User: What surface does this minibinder cover on its target, an HTH hxlR-type domain-containing protein?

Target: MAIENVKCPITSFLMLVGGKWKPIILYYLALGPKRFGEIDVRINGLSRKVLTEQLKELERDGFVTRKAYRESPPRVEYELTAEGSSLSNVFDSMEAWVNQYKEKMS

Starting binder: SNMTLEEAAQRLHRLAETLLEVVREARRQGRGDEPVLKAGMRAISNFAKDILKALFGPNSPEYQKTKPILDEVLRLTA

Expert: It covers a mostly helical, largely hydrophobic face with charged edges. Binder helix 1 runs along target E95, V98, K102 and M105, while helix 2 lies against target I10, Y27, F91, M94 and W97 and reaches R42 and N44. All structures and outcomes here are computed, not measured, with a model's rating of the interface standing in for binding. Each step makes replacements in the working design, the best binder so far.

User: The first step is M41I, A54T and L55Q. Binder M41 rests on target W97, A54 on I24, and L55 on Y27, Y28 and R42. What happens?

Expert: The variant is far inferior by the score, and no reliable pose is predicted. Polar glutamine may suit the target's tyrosines poorly, and the branched isoleucine and threonine may strain helix 2, but their effects cannot be separated.

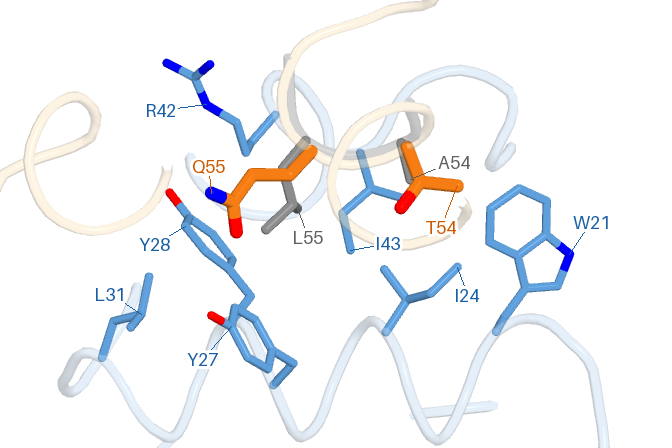
Binder L55Q and A54T are laid onto the earlier pose near target I24, Y27, Y28 and R42, with old side chains gray, new ones orange and target residues blue. In every panel, a dashed line is a polar contact in that particular model; the text goes by what most predictions agree on, which may be fewer bonds.

User: What about L5F, R11L and A39L? Binder L5 touches target Y28, L31 and R42, R11 forms salt bridges with D92 and E95, and A39 grazes T11.

Expert: The calculation strongly disfavors them and leaves the binder's placement uncertain. Leucine cannot form arginine's salt bridges, and phenylalanine may be too bulky at position 5.

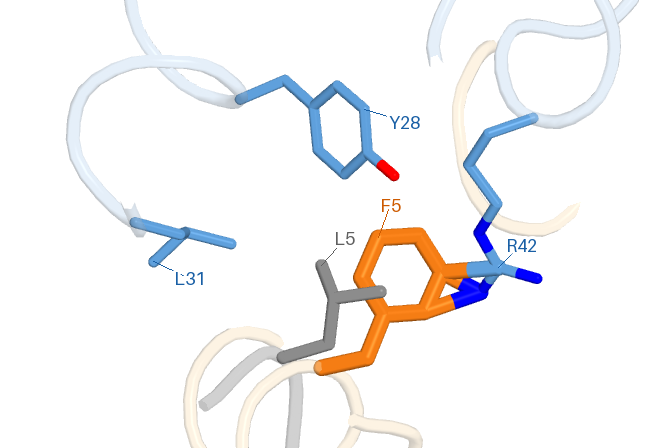
Binder L5F is shown with target Y28, L31 and R42.

User: And L19E, A54V and L55Q? Binder L19 sits on target V98, A54 on I24, and L55 on the tyrosine pair and R42.

Expert: This set underperforms badly in silico, with no dependable pose. Trading two interface leucines for charged or polar groups probably sacrifices hydrophobic packing.

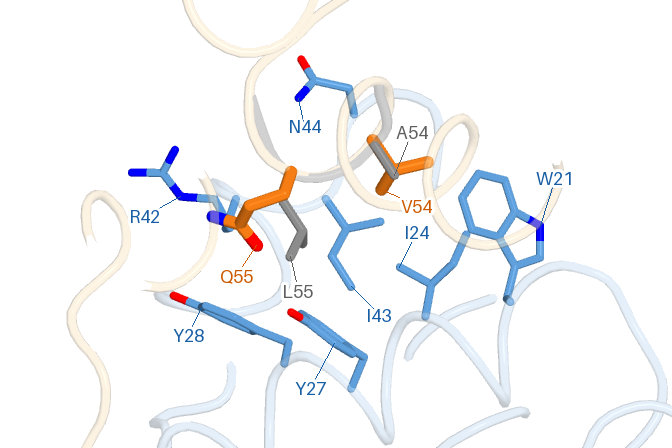
Binder L55Q and A54V are overlaid on the earlier pose beside target I24, Y27, Y28 and N44.

User: How do M3R, E21Q and A39V fare? Binder M3, in a loop, touches target L31, E21 pairs with K102, and A39 skims T11.

Expert: They are inferior by the score. Neither R3 nor V39 keeps a stable contact, and Q21 holds target K102 by a hydrogen bond in place of the salt bridge. Losing that charge pair and the methionine's packing could explain the drop.

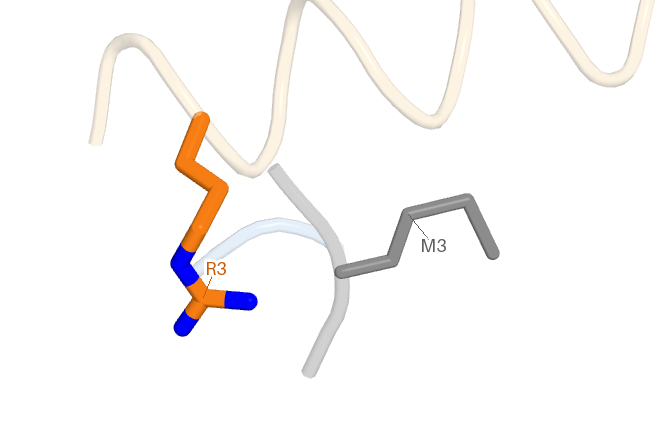
Binder M3R is shown with the old binder laid onto the new pose and no target residue near enough to draw.

User: Next come Q29I, G40L and A54T. Binder Q29 hydrogen-bonds to the backbone of target M105, G40 lies lightly against C8 and W97, and A54, besides touching I24, bonds through its backbone to N44.

Expert: These are heavily disfavored by the calculation, and no clear complex emerges. Small residues at 40 and 54 may let helix 2 approach the target closely, so larger ones could push it away.

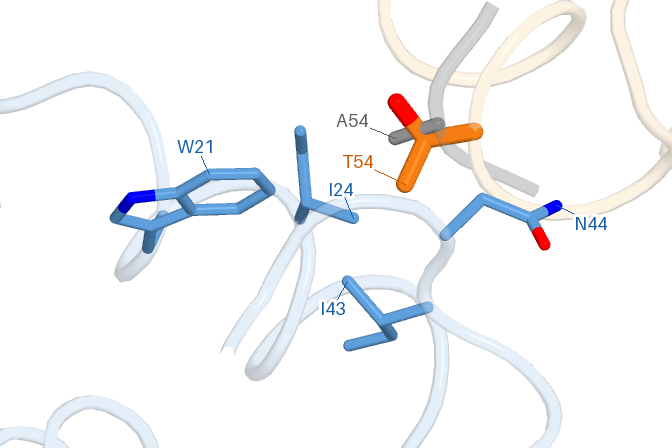
Binder A54T appears among target W21, I24, I43 and N44.

User: What of L12V, L37Y and L55D? Binder L12 only brushes target Y27, L37 meets Y101, and L55 covers Y27, Y28 and R42.

Expert: By the score this variant is much inferior, and its pose is unresolved. Aspartate at 55 is a plausible cause, since burying a charge against aromatic rings is costly.

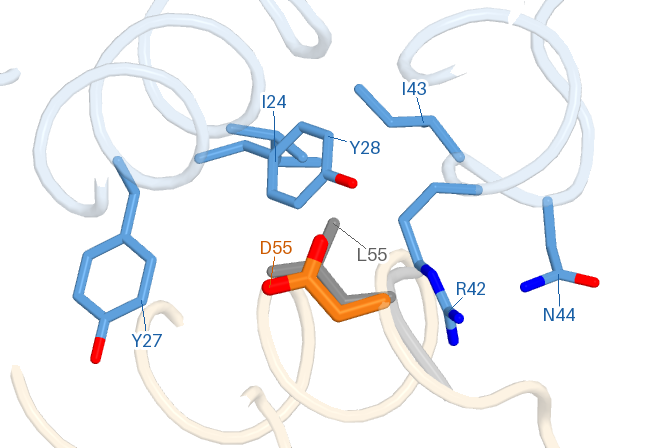
Binder L55D is placed on the earlier pose near target Y27, Y28 and R42.

User: Suppose the step is L19I, V22W and I44Y. Binder L19 contacts target V98, V22 contacts K102, and I44 nestles among C8, I10, M94 and W97.

Expert: It underperforms severely in silico, leaving no trustworthy contacts to inspect. Position 44 is already surrounded, so tyrosine may not fit, and tryptophan adds further bulk at 22.

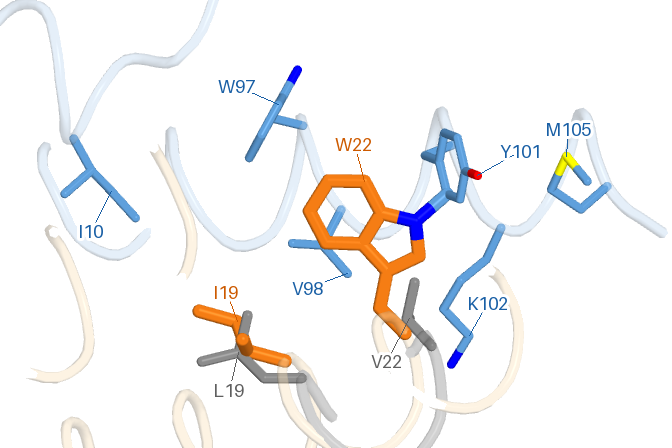
Binder V22W and L19I are drawn with target V98, Y101, K102 and M105.

User: And T18Q, Q29F and F47M? Binder T18 touches target V98, Q29 bonds to M105, and F47 reaches I10, L14, P23, Y27, F91 and M94.

Expert: The calculation disfavors this step. Q18 makes only glancing contacts, and F29 none that last. M47 gains target F13 but loses L14, Y27 and M94, suggesting that a flexible chain fills this hydrophobic pocket less well than a ring.

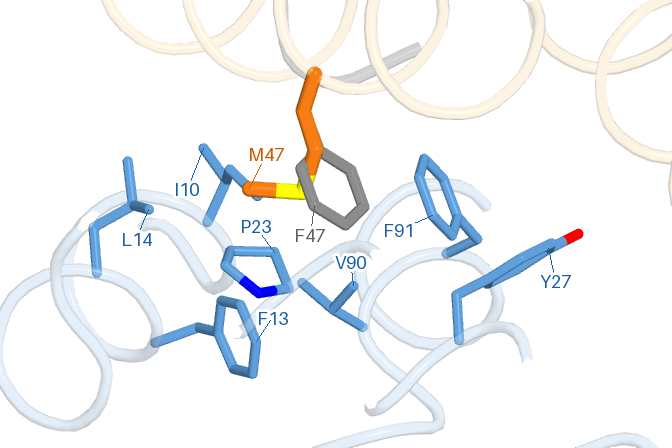
Binder F47M is shown among target I10, F13, L14, P23, Y27 and F91.

User: What happens with G40W, L55M and G57Y? Binder G40 grazes target C8 and W97, L55 lies on Y27, Y28 and R42, and loop residue G57 just reaches N44.

Expert: The result is far inferior by the score, and the binder cannot be placed with confidence. Large rings in place of glycines may crowd the target or restrict the backbone, so the milder L55M cannot be judged alone.

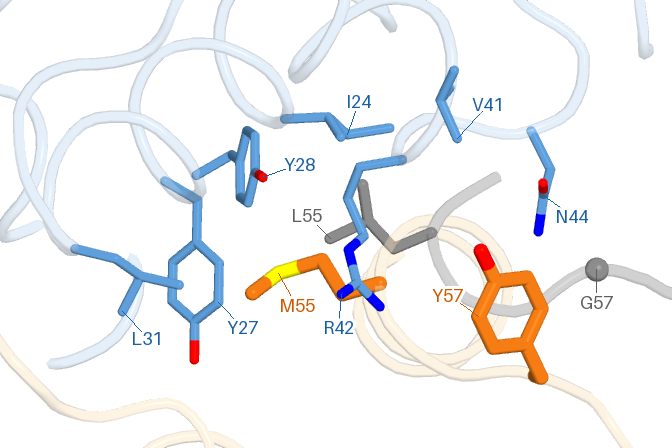
Binder L55M and G57Y appear beside target Y27, Y28, R42 and N44.

User: How about M3D, L12R and A26V? Binder M3 rests on target L31, L12 brushes Y27, and A26 meets M105.

Expert: They are strongly disfavored by the calculation, with no credible pose. Two hydrophobic side chains become charged, which probably suits the target's leucine and tyrosine poorly. The starting binder is still the working design.

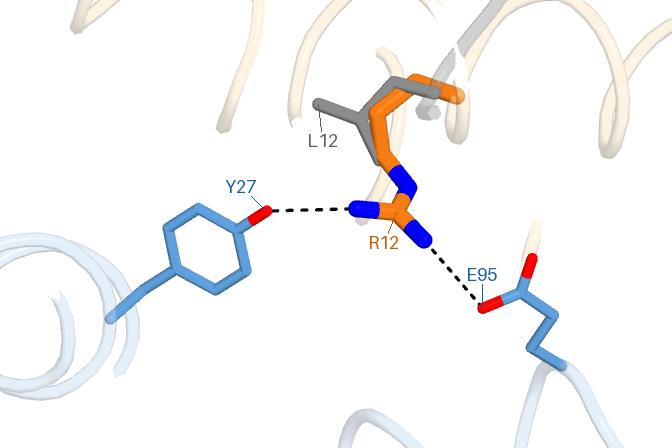
Binder L12R is drawn with target Y27 and E95.

User: Consider E25N, I44A and F47W. Binder E25 leans on target M105, while I44 and F47 occupy the hydrophobic patch around I10 and M94.

Expert: This variant underperforms by a wide margin in silico. N25 still touches target M105, but A44 keeps only M94, and W47 only I10, Y27 and F91. Alanine likely leaves a cavity that the larger ring nearby cannot fill.

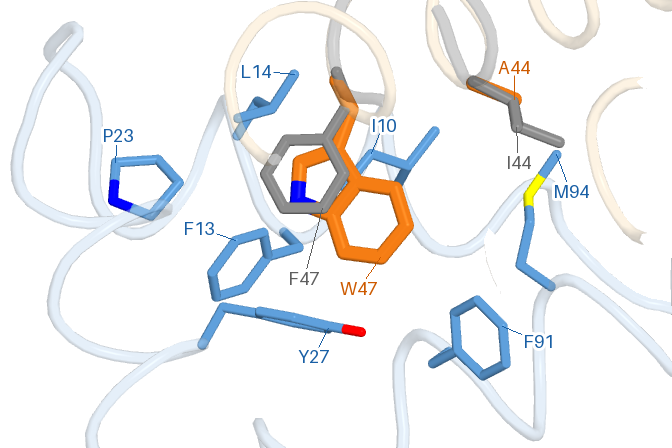
Binder F47W and I44A are shown with target I10, Y27, F91 and M94.

User: What about V36E, L37F and K65R? Binder V36 skims target V6, K7 and W97, L37 touches Y101, and K65, on helix 3, has no lasting contact.

Expert: This variant is far superior by the score and becomes the working design. E36 lies against target N5 and K7, F37 rests on Y101, and R65 stays off the interface. Binder E34 loses its hydrogen bond to Y101. Glutamate may benefit from its reach and the nearby lysine's charge, and phenylalanine offers the tyrosine a broad aromatic face, but no replacement can be credited alone.

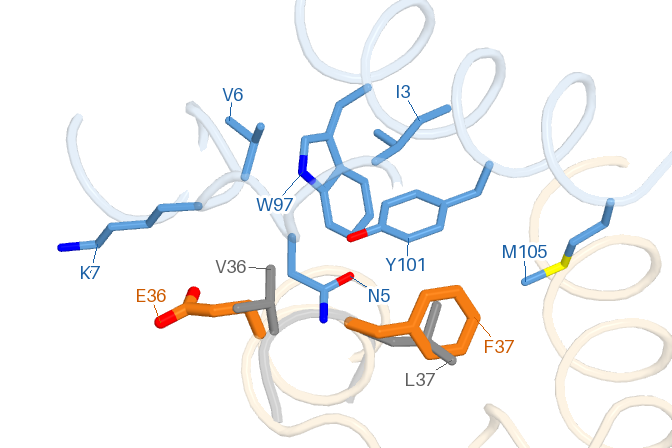
Binder V36E and L37F appear with target N5, K7, W97 and Y101.

User: From there, what do R11L, E36L and F37E do? Binder R11 bridges to target D92 and E95, E36 meets N5 and K7, and F37 meets Y101.

Expert: They underperform the working design in silico. L11 has no stable partner, L36 shifts to target V6, and E37 remains on Y101. The lost salt bridges and the lost aromatic ring are both plausible costs.

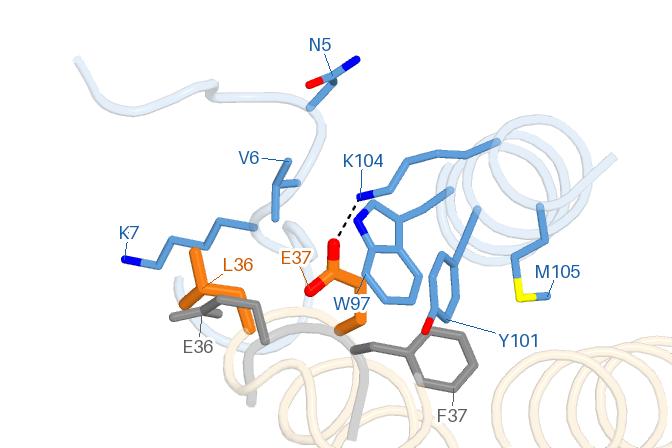
Binder E36L and F37E are drawn near target N5, V6, K7 and Y101.

User: And L12F, E17Q and L19M? Binder L12 hardly reaches target Y27, E17 has no steady partner, and L19 sits on V98.

Expert: The calculation favors this step, so all three replacements join the working design. F12 presses against target Y27 and M94, M19 keeps V98, and Q17 remains off the interface. Binder L15 and M41 also gain contact with V98. The ring probably fills space that leucine left open, though its contribution is not isolated.

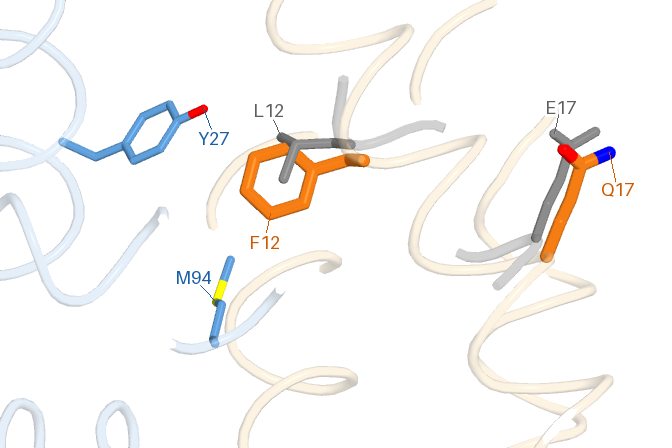
Binder L12F and E17Q are shown with target Y27 and M94.

User: How do L5Y, T18Y and A54L compare? Binder L5 touches target Y28, L31 and R42, T18 touches V98, and A54 sits by I24 and N44.

Expert: They are far inferior by the score. Yet Y5 adds a hydrogen bond to target Y28, Y18 adds one to N99, and L54 keeps alanine's contacts. Some packing is lost elsewhere, including binder A8 on target Y27, but the contacts do not readily explain so large a drop.

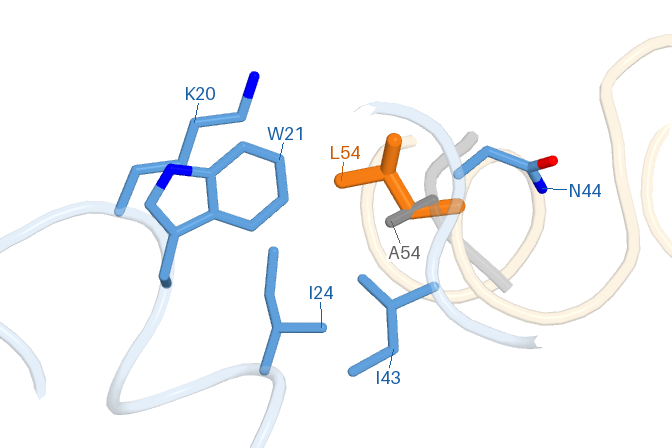
Binder A54L appears beside target K20, W21, I24 and N44.

User: What follows from M3Y, E36W and F47L? Binder M3 contacts target L31, E36 contacts N5 and K7, and F47 now spans I10, L14, Y27, F91 and M94.

Expert: The combination is disfavored by the calculation. Y3 lets go of target L31, W36 keeps only K7, and L47 reaches just I10 and F91. Leucine seems to match the pocket less fully than phenylalanine, as do methionine and tryptophan.

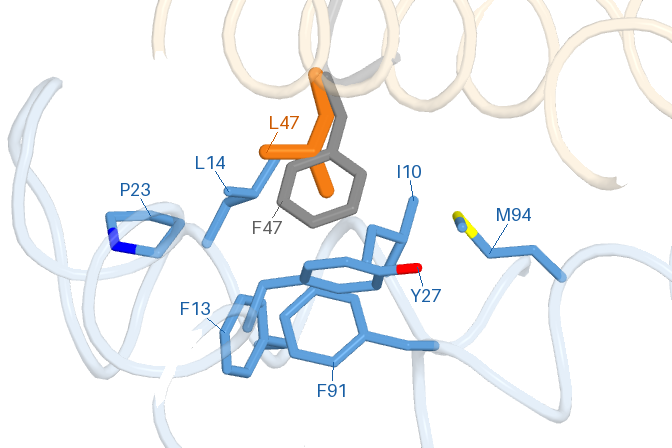
Binder F47L is drawn among target I10, L14, Y27, F91 and M94.

User: What about F12H, M41A and N59D? Binder F12 lies on target Y27 and M94, M41 lies on W97 and V98, and loop residue N59 has no regular contact.

Expert: In silico, this variant underperforms. H12 hydrogen-bonds to target Y27 and touches F91 but loses M94, while A41 only grazes W97. The new polar bond probably does not repay the lost hydrophobic packing.

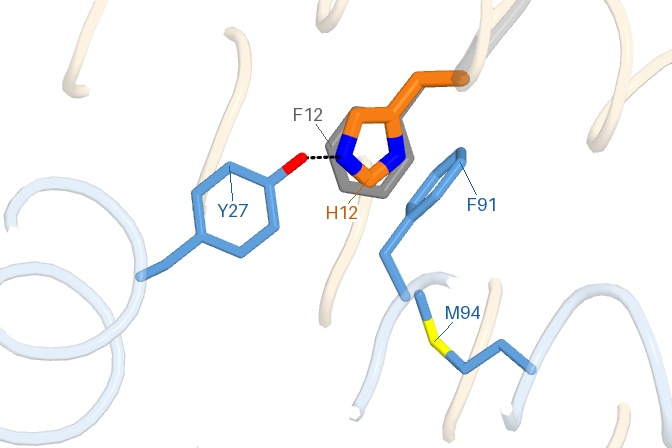
Binder F12H is shown with target Y27, F91 and M94.

User: And E36M, G40H and I51V? Binder E36 meets target N5 and K7, G40 skims C8 and W97, and I51 rests on I24 and Y27.

Expert: The calculation disfavors them sharply. H40 contacts target K7, C8 and W97 and bonds to the C8 backbone, but M36 scarcely reaches N5, and V51 loses I24. Histidine may act as a wedge, which would fit the poor showing of variants with leucine or tryptophan there.

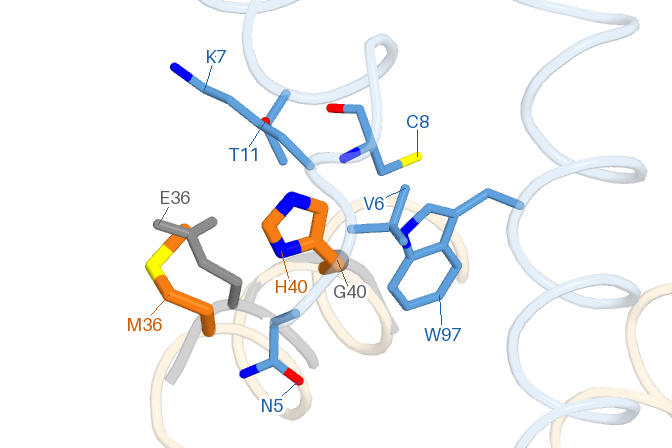
Binder G40H and E36M appear near target N5, K7, C8 and W97.

User: Which design is best overall, and what does this target want from a binder?

Expert: The best carries L12F, E17Q, L19M, V36E, L37F and K65R, and it far outperforms the start in silico, with a confidently predicted interface.

Its sequence: SNMTLEEAAQRFHRLAQTMLEVVREARRQGRGDEPEFKAGMRAISNFAKDILKALFGPNSPEYQRTKPILDEVLRLTA

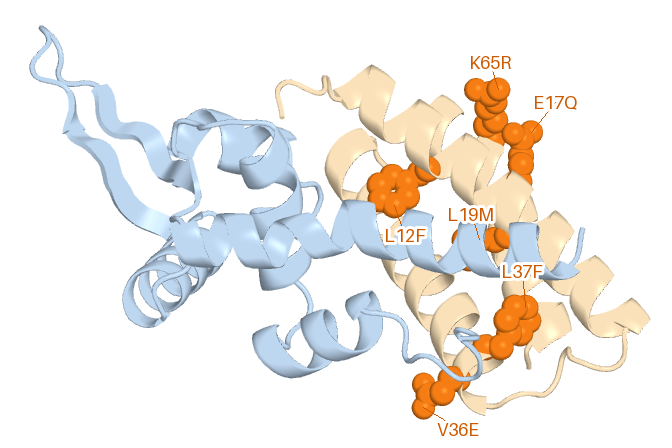
The whole final complex is shown with the target pale blue, the binder pale orange and side chains that differ from the start as orange spheres.

The predictions favor a closely fitted hydrophobic center: phenylalanines at binder positions 12 and 47 against target Y27 and M94, isoleucines at 44 and 51, methionines at 19 and 41 on target V98, and leucines at 5 and 55 by target Y28. Around it, they favor binder F37 on target Y101, E36 near target K7, and salt bridges from binder R11 to target D92 and E95 and from binder E21 to target K102.

They disfavor variants that enlarge binder G40 or A54, shrink M41 or I44, replace F47, or put polar side chains at 12, 19 or 55. Because the replacements come in groups, each of these preferences is an inference, but added hydrogen bonds do not appear to compensate for disturbed packing on this surface.